The target was glutaredoxin-dependent peroxiredoxin.

Target sequence: MPKAVTTAEFFGGRKVVLFGVPGAFTPTCSKDHLPGFVTAAAALKAKGVDEVACVAVNDAFVMGAWGESVGAGEGVRMLADGSAAFTKAAGLDQDLSEGGMGVRSQRYSMVVEDGVVKVLNVEPARGLTCSRADNILSLL

Starting minibinder sequence: EEEEGEVVRLNGRGRYALRRRYRDAKTGRPYQLLVIIQLAGDSPADVAEARRRAREIADRLIAALQR

Folding the sequences together gives this model.
């Protein structure tokens, strides 16, 4: 059963690594970005991170199925921003209508401590470089 | 409120790094946000666009998390 969570509930009182992806089941997200964070989750938590989470502009049913398909387990929490509310508010949205995907998230990773953003790495329109898990690990 | 931006090279790829100092609206405590934008290219126009994106995202993200 999907459960709604507010930003205050999710970020409050904890250190979170959050990464955003253009969409569940898309090639780079499924083959590299999400698996990279799944592999790095234990190391991130050893450095004091309380939650590692993936967010995308997809519904919770899609995000849940996607997490299962890549073996996210308890290492990476899957968050659905299906109406793009957080993504648009943060200015991290992009229009992928030419590819038939509508409004989606840009690719990024961030460190949030008790609701305060300390680091944000944002990719260009294409590519997976600065938002990789290893870059976040090097900054902690 | 201060900010500093620079192009940083890592393994041959250029990144724009913006450091933005700000205060938590609820507590008044000072913080520093580091925004890293992967450059699409090395031209002055690419750097200017990355700077614009970094500033916009920093403003909006700080506001979104402080409500």
């Amino acid at each position: 059963m999907p459960k709604a969570v507010t930003t205050a509930e999710f970020f409050g009182g904890r250190k979170v690594v959050l990464f955003g992806v253009p969409g569940a089941f898309t090639p780079t997200c499924s083959k590299d970005h999400l698996p990279g964070f799944v592999t790095a989750a234990a190391a991130l938590k050893a450095k004091g991170v309380d939650e590692v989470a993936c967010v995308a502009v997809n519904d919770a049913f899609v995000m849940g199925a996607w997490g299962e398909s890549v073996g996210a387990g308890e290492g990476v929490r899957m968050l659905a921003d299906g109406s793009a509310a957080f993504t648009k508010a943060a200015g991290l949205d992009q229009d992928l209508s030419e590819g038939g995907m509508g409004v989606r998230s840009q690719r990024y990773s961030m460190v949030v401590e008790d609701g305060v953003v300390k680091v944000l790495n944002v990719e260009p329109a294409r590519g997976l470089t600065c938002s990789r898990a290893d870059n976040i690990l090097s900054l902690l | 409120e201060e900010e500093e931006g620079e192009v940083v090279r890592l393994n041959g790829r250029g990144r724009y790094a913006l450091r933005r100092r700000y205060r938590d609206a609820k507590t008044g405590r000072p913080y520093q946000l580091l925004v890293i934008i992967q450059l699409a290219g090395d031209s002055p126009a690419d750097v200017a666009e990355a700077r614009r994106r970094a500033r916009e995202i920093a403003d909006r993200l700080i506001a979104a998390l402080q409500r």

All structures and binding outcomes described here were computed, and none was tested by experiment.

In the first round, with tyrosine in place of Arg15, the binder was predicted to rank below the starting design. The arginine, on the binder's second strand, had rested against target Cys130. The variant could not be placed reliably on the target, so the cause remained unclear, and the starting sequence stayed as the working design.

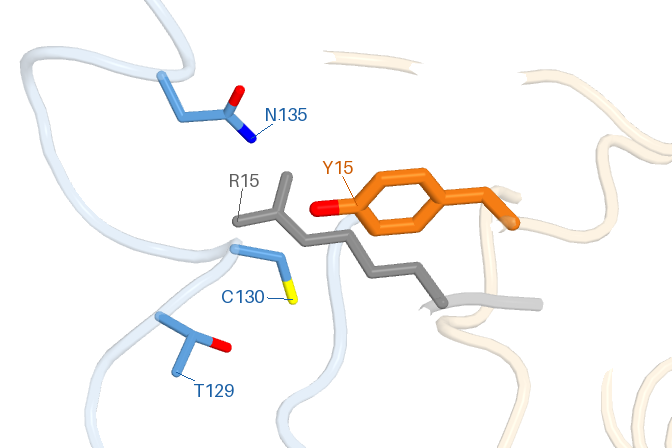
Tyrosine (new side chain, orange) in place of binder Arg15 (old side chain, gray), with target Thr129, Cys130 and Asn135 in blue. These views use one predicted model apiece and draw its polar contacts as dashes; a bond that most other predictions lack is treated as absent in the text.

Threonine in place of Ile36, on the binder's third strand, favored binding in the model. Both residues made backbone hydrogen bonds with target Leu120 and Val122, pairing strand with strand, and both touched target Asn121. Threonine gave up a contact with target Cys130, but its hydroxyl may have made it a better neighbor for the polar asparagine. The substitution was kept.

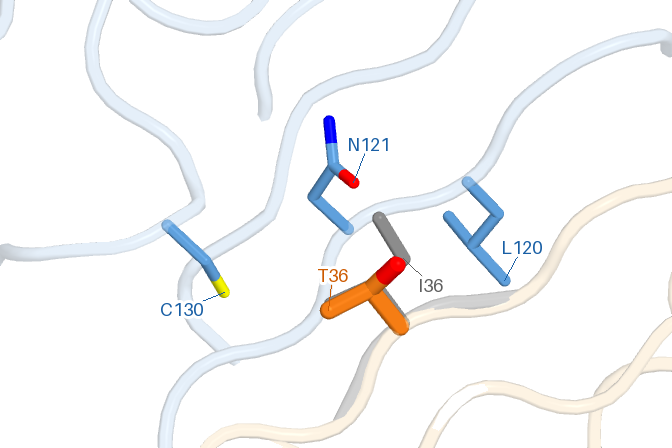
Threonine in place of binder Ile36, with target Leu120, Asn121 and Cys130.

A variant with alanine in place of Val35 was expected to bind far more weakly than the working design. The valine had packed against target Leu120 from the middle of the third strand, and without it no dependable bound structure emerged. Its two methyl groups probably supplied nonpolar packing that supported the paired strands. Valine stayed.

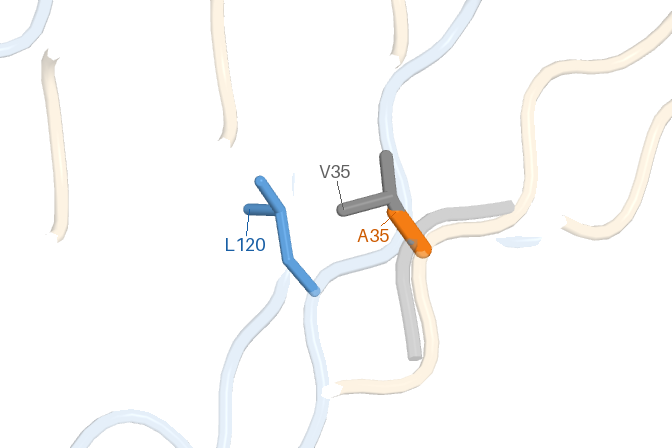
Alanine in place of binder Val35, with target Leu120.

With glutamine in place of Thr36, the binder's predicted grip tightened. The backbone bonds to target Leu120 and Val122 persisted, and the longer side chain added a hydrogen bond to target Asn121. Nearby, binder Leu34 gained contact with target Leu139. Amides can both donate and accept hydrogen bonds, which plausibly made glutamine a good match for asparagine. Gln36 entered the working design.

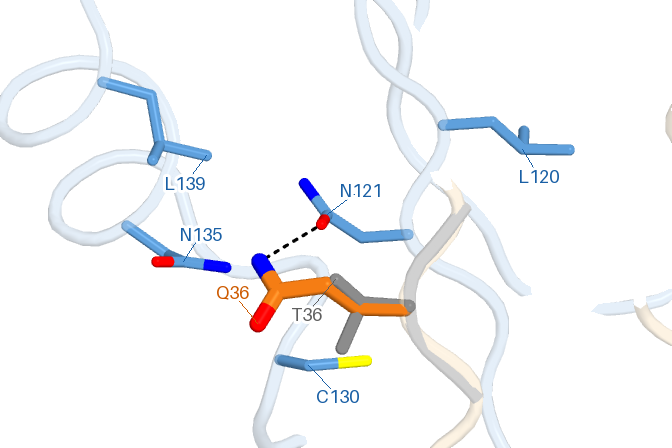
Glutamine in place of binder Thr36, with target Leu120, Asn121, Cys130, Asn135 and Leu139.

Valine in place of Leu33, glutamate in place of Arg60 and valine in place of Leu61 together produced looser computed binding. On the third strand, Val33 still reached target Val117 but no longer Lys118 or Val119. On the binder's helix, Glu60 lost arginine's hydrogen bond to the backbone of target Lys88, while Val61 exchanged target Phe86 and Val117 for Ala90 and Leu92. Binder Tyr22 and Asp24 also lost contacts, although a few formed elsewhere. No one substitution could be blamed, and none was kept.

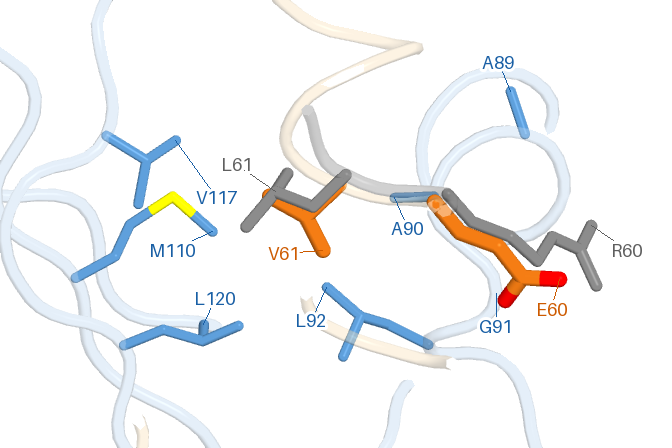
Valine and glutamate in place of binder Leu61 and Arg60, with target Ala89 to Leu92, Met110, Val117 and Leu120.

Introduced into the third strand, valine in place of Ile37 gave a severely compromised predicted affinity. Isoleucine had packed against target Val122, whereas valine, one carbon smaller, only grazed it. Nonpolar packing depends on close approach, so the extra reach apparently mattered. Isoleucine was retained.

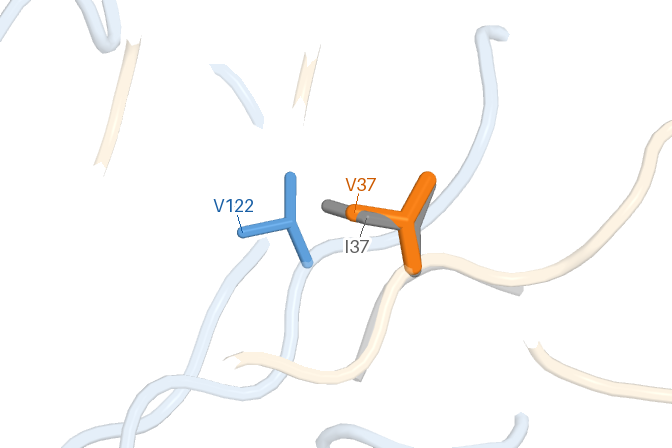
Valine in place of binder Ile37, with target Val122.

With valine in place of Leu33, lysine in place of Gln38 and glutamate in place of Arg60, the binder was predicted to rank far below the working design. Gln38 had paired with the backbone of target Val122, lain against Pro124 and hydrogen-bonded to Thr129. Binder Leu33 had covered target Val117 to Val119, and binder Arg60 had bonded to the target's Lys88 backbone. The modelled complex was too uncertain to show which interactions failed, and the set was dropped.

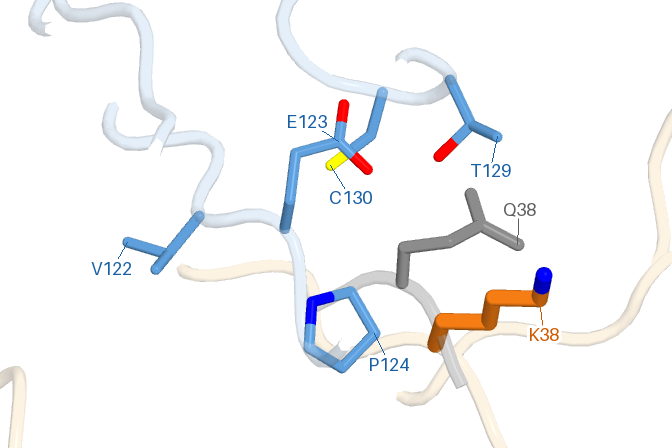
Lysine in place of binder Gln38, with target Val122, Glu123, Pro124, Thr129 and Cys130.

Phenylalanine in place of both Gln36 and Gln38, along with alanine in place of Leu65, strongly disfavored modelled binding. The glutamines had hydrogen-bonded to target Asn121 and Thr129, and the helical leucine had sat against target Phe11, Val112 and Val117. No trustworthy arrangement was found for the variant. Phenyl rings could not have supplied those bonds, and alanine offered little bulk, so any of the three might have contributed. All were discarded.

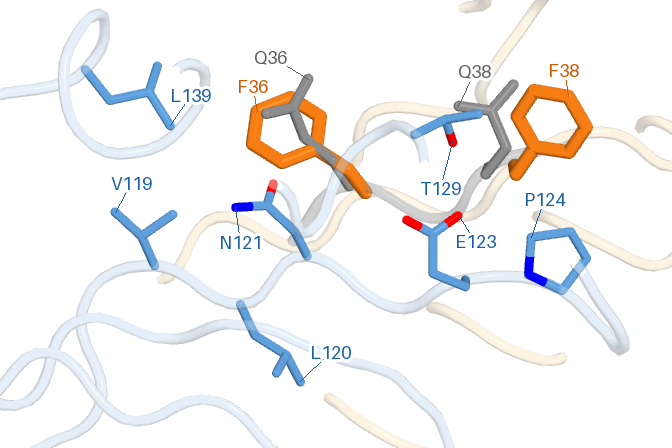
Phenylalanine in place of binder Gln36 and Gln38, with target Val119 to Asn121, Glu123, Pro124, Thr129 and Leu139.

The next round put phenylalanine in place of Leu65, and this variant was expected to bind much more weakly. The ring kept target Phe11 and Val112, left Val117, and reached Phe86, Met110 and Gly115. Elsewhere, binder Leu34 parted from target Leu139, and binder Arg53 lost its hydrogen bond to the backbone of target Glu123. Accommodating the ring may have disturbed the wider fit. Leucine stayed.

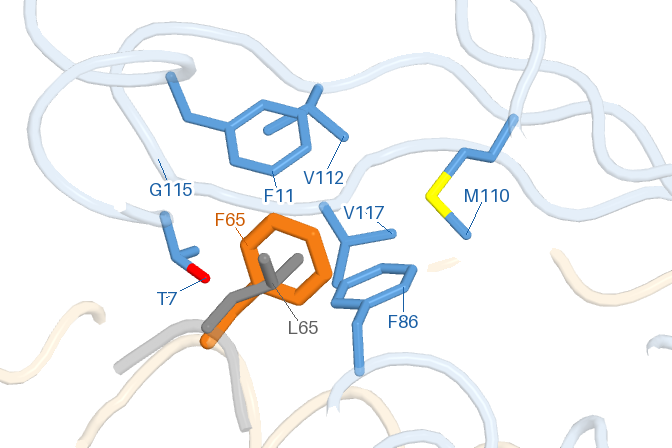
Phenylalanine in place of binder Leu65, with target Thr7, Phe11, Phe86, Met110, Val112, Gly115 and Val117.

With arginine in place of Gln32, the modelled grip loosened. This third-strand glutamine had only brushed target Lys118, and arginine made similarly faint contact with target Val117 and Lys118. The contacts did not explain the decline, and the working design was unchanged.

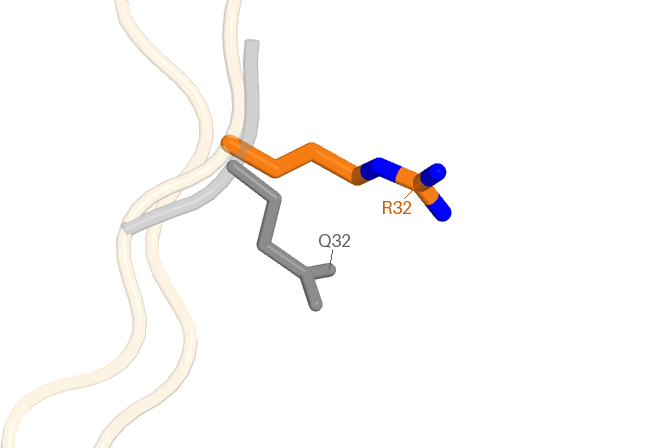
Arginine in place of binder Gln32, with no target residue near enough to be drawn.

Threonine in place of Arg60 produced far looser predicted binding. It still lay against target Ala90 and Gly91, but the hydrogen bond to the target's Lys88 backbone was gone. Binder Ile37 also lost its packing against target Val122, and binder Gln38 its backbone bond to the same residue. Arginine's long, hydrogen-donating side chain seemed to help seat the whole binder, and it was retained.

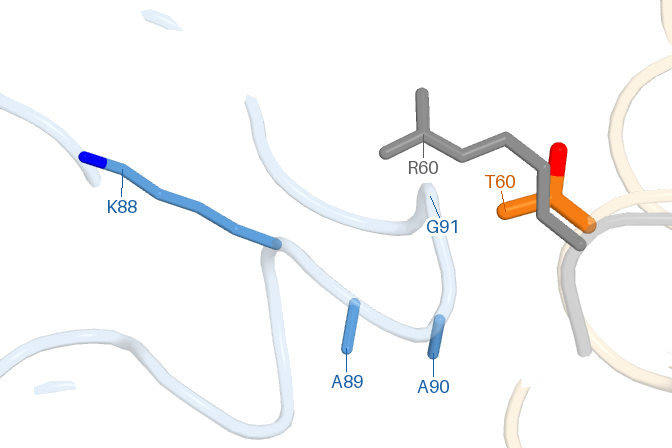
Threonine in place of binder Arg60, with target Lys88, Ala89, Ala90 and Gly91.

Introduced together, asparagine in place of Tyr31, valine in place of Ile57 and lysine in place of Ala64 greatly compromised the computed affinity. From the third strand, Tyr31 had leaned on target Val116 and Lys118. From the helix, Ile57 had met target Leu92, Leu120 and Val122, and binder Ala64 had touched target Ala89. The variant had no well-defined position on the target, the three effects could not be separated, and none of the substitutions went forward.

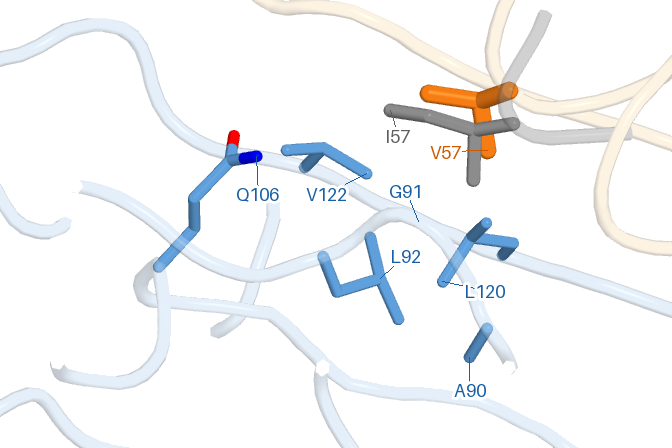
Valine in place of binder Ile57, with target Ala90 to Leu92, Gln106, Leu120 and Val122.

With glutamate in place of Arg60 as the sole substitution, the binder was predicted to rank far below the working design. No reliable complex was obtained, but a carboxylate cannot donate a hydrogen bond to a backbone carbonyl, as arginine presumably had at target Lys88. Why the decline had been smaller when this glutamate accompanied binder Val33 and Val61 was unclear. Arginine again stayed.

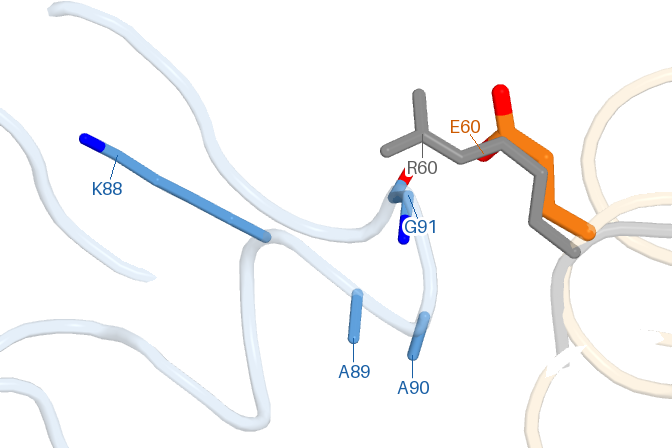
Glutamate in place of binder Arg60, with target Lys88, Ala89, Ala90 and Gly91.

Arginine in place of Tyr31 strongly disfavored predicted binding. It preserved the contact with target Val116 but brought a positive charge close to target Lys118, making repulsion a likely cause. Binder Tyr22 and Asp24 also came away from target Val116, and the former lost its bond to the target's Val117 backbone. A new contact between binder Leu34 and target Val119 did not compensate, and the substitution was set aside.

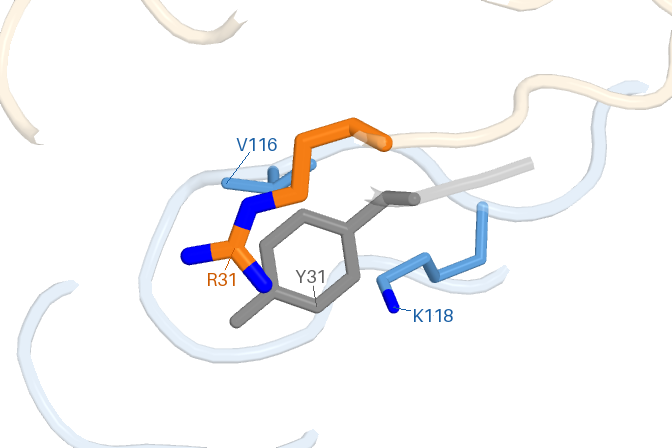
Arginine in place of binder Tyr31, with target Val116 and Lys118.

With arginine in place of Lys26, glutamate in place of Tyr31 and arginine in place of Gln32, the computed grip tightened. In a binder loop, Arg26 hydrogen-bonded to the backbone of target Asp114, where lysine had made no lasting contact. Glu31 kept target Val116 and formed a salt bridge with target Lys118, while binder Arg32, unfavorable on its own earlier, remained peripheral. Binder Tyr22 and Asp24 lost the same contacts as in the preceding round, which suggested that charge mattered more than those contacts, although glutamate was never tested alone. All three substitutions joined the working design.

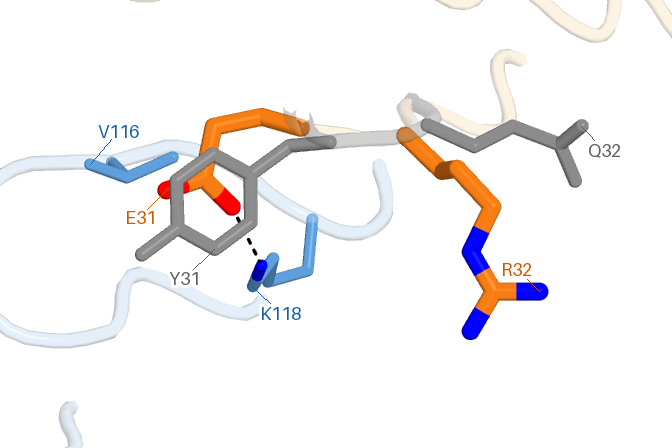
Glutamate and arginine in place of binder Tyr31 and Gln32, with target Val116 and Lys118.

Phenylalanine in place of Arg15, leucine in place of Gln36 and isoleucine in place of Arg60 produced far looser modelled binding. The outgoing residues had respectively touched target Cys130, bonded to target Asn121, and bonded to the backbone of target Lys88 and Ala89. Nonpolar side chains could not have replaced those hydrogen bonds, but with no credible bound structure this explanation remained an inference. The set was rejected.

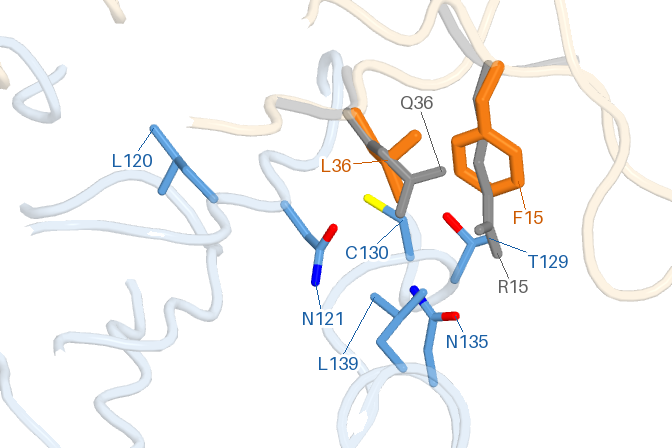
Leucine and phenylalanine in place of binder Gln36 and Arg15, with target Leu120, Asn121, Thr129, Cys130, Asn135 and Leu139.

Phenylalanine in place of Leu65, now tried in the updated working design, was expected to weaken binding. The ring kept all of leucine's partners and added target Thr7, Phe86, Met110 and Gly115. However, binder Leu61 lost target Phe86, and binder Ile37 lost target Val122. As before, broader contact at this position appeared to come at the expense of packing elsewhere, and leucine remained.

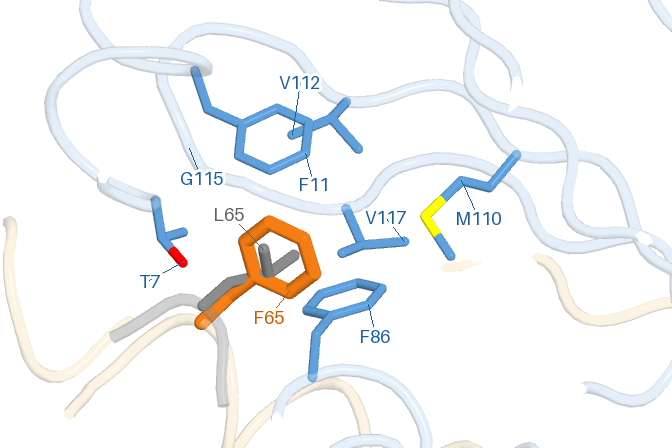
Phenylalanine in place of binder Leu65, with target Thr7, Phe11, Phe86, Met110, Val112, Gly115 and Val117.

With isoleucine in place of Leu61, the predicted grip neither tightened nor loosened. The isomer held target Met110, Val117 and Leu120 while releasing Phe86 and Ala90. Binder Ile37 gained target Pro124, whereas binder Val35 and Arg53 lost their contacts with target Leu120 and Glu123, respectively. The site seemed to tolerate different branching at equal nonpolar bulk, but with no gain the working design kept leucine.

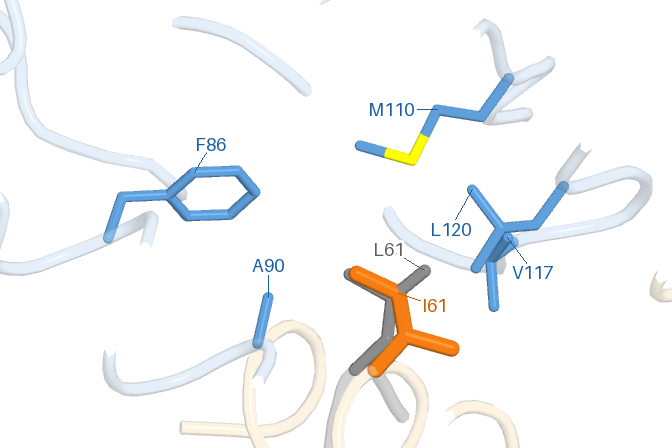
Isoleucine in place of binder Leu61, with target Phe86, Ala90, Met110, Val117 and Leu120.

Introduced together, tryptophan in place of Arg15, alanine in place of Gln36 and valine in place of Leu61 gave a sharply reduced predicted affinity. Tryptophan touched target Thr129 as well as Cys130, alanine kept the strand pairing but lost the bond to target Asn121, and valine no longer reached target Phe86 or Leu120. Binder Gln38 also lost its hydrogen bonds to target Val122 and Thr129. These losses probably outweighed new packing by binder Ala64 and Leu65, though no single cause was isolated. The variant was not kept.

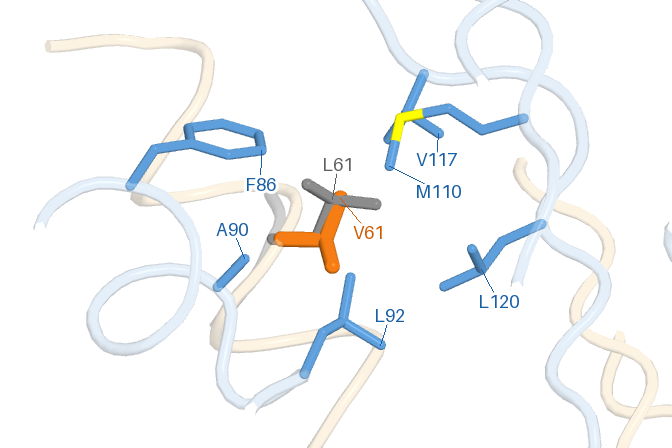
Valine in place of binder Leu61, with target Phe86, Ala90, Leu92, Met110, Val117 and Leu120.

The best design overall carried arginine in place of Lys26, glutamate in place of Tyr31, arginine in place of Gln32 and glutamine in place of Ile36. It was predicted to bind far better than the starting design, and its interface was modelled with confidence.

Final sequence: EEEEGEVVRLNGRGRYALRRRYRDARTGRPERLLVQIQLAGDSPADVAEARRRAREIADRLIAALQR

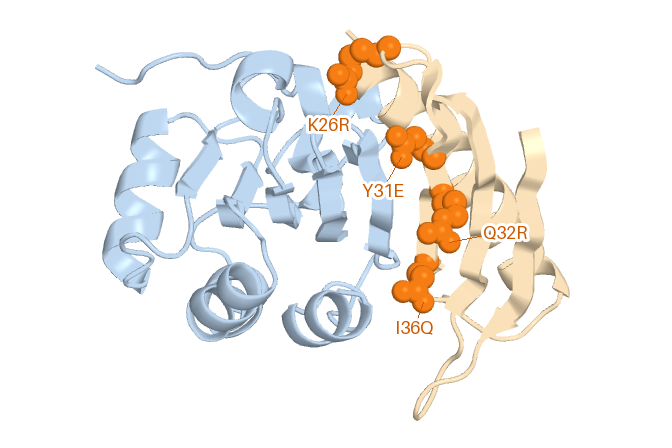
The final complex, with the target in pale blue, the binder in pale orange and the side chains that differ from the start as orange spheres.

The predictions favored a binder strand whose positions 34, 36 and 38 paired with the backbone of target Lys118, Leu120 and Val122. Along it, binder Val35 and Ile37 needed their full nonpolar bulk, while glutamines at 36 and 38 supplied hydrogen bonds to target Asn121 and Thr129. An acidic residue at binder position 31, facing target Lys118, was favored as part of a set that included binder Arg26 reaching the backbone of target Asp114.

On the binder's helix, the favored arrangement laid aliphatic side chains at 57, 61 and 65 over the target's nonpolar surface, with leucine or isoleucine at 61 and leucine at 65. Position 60 did best with arginine, a long donor to the target backbone at Lys88 and Ala89. The predictions argued against shortening binder residues 35 or 37, a positive charge at 31, a short or acidic residue at 60, an aromatic ring at 15 or 65, and arginine at 32 on its own. Added contact at one position was a poor guide whenever the rest of the interface paid for it.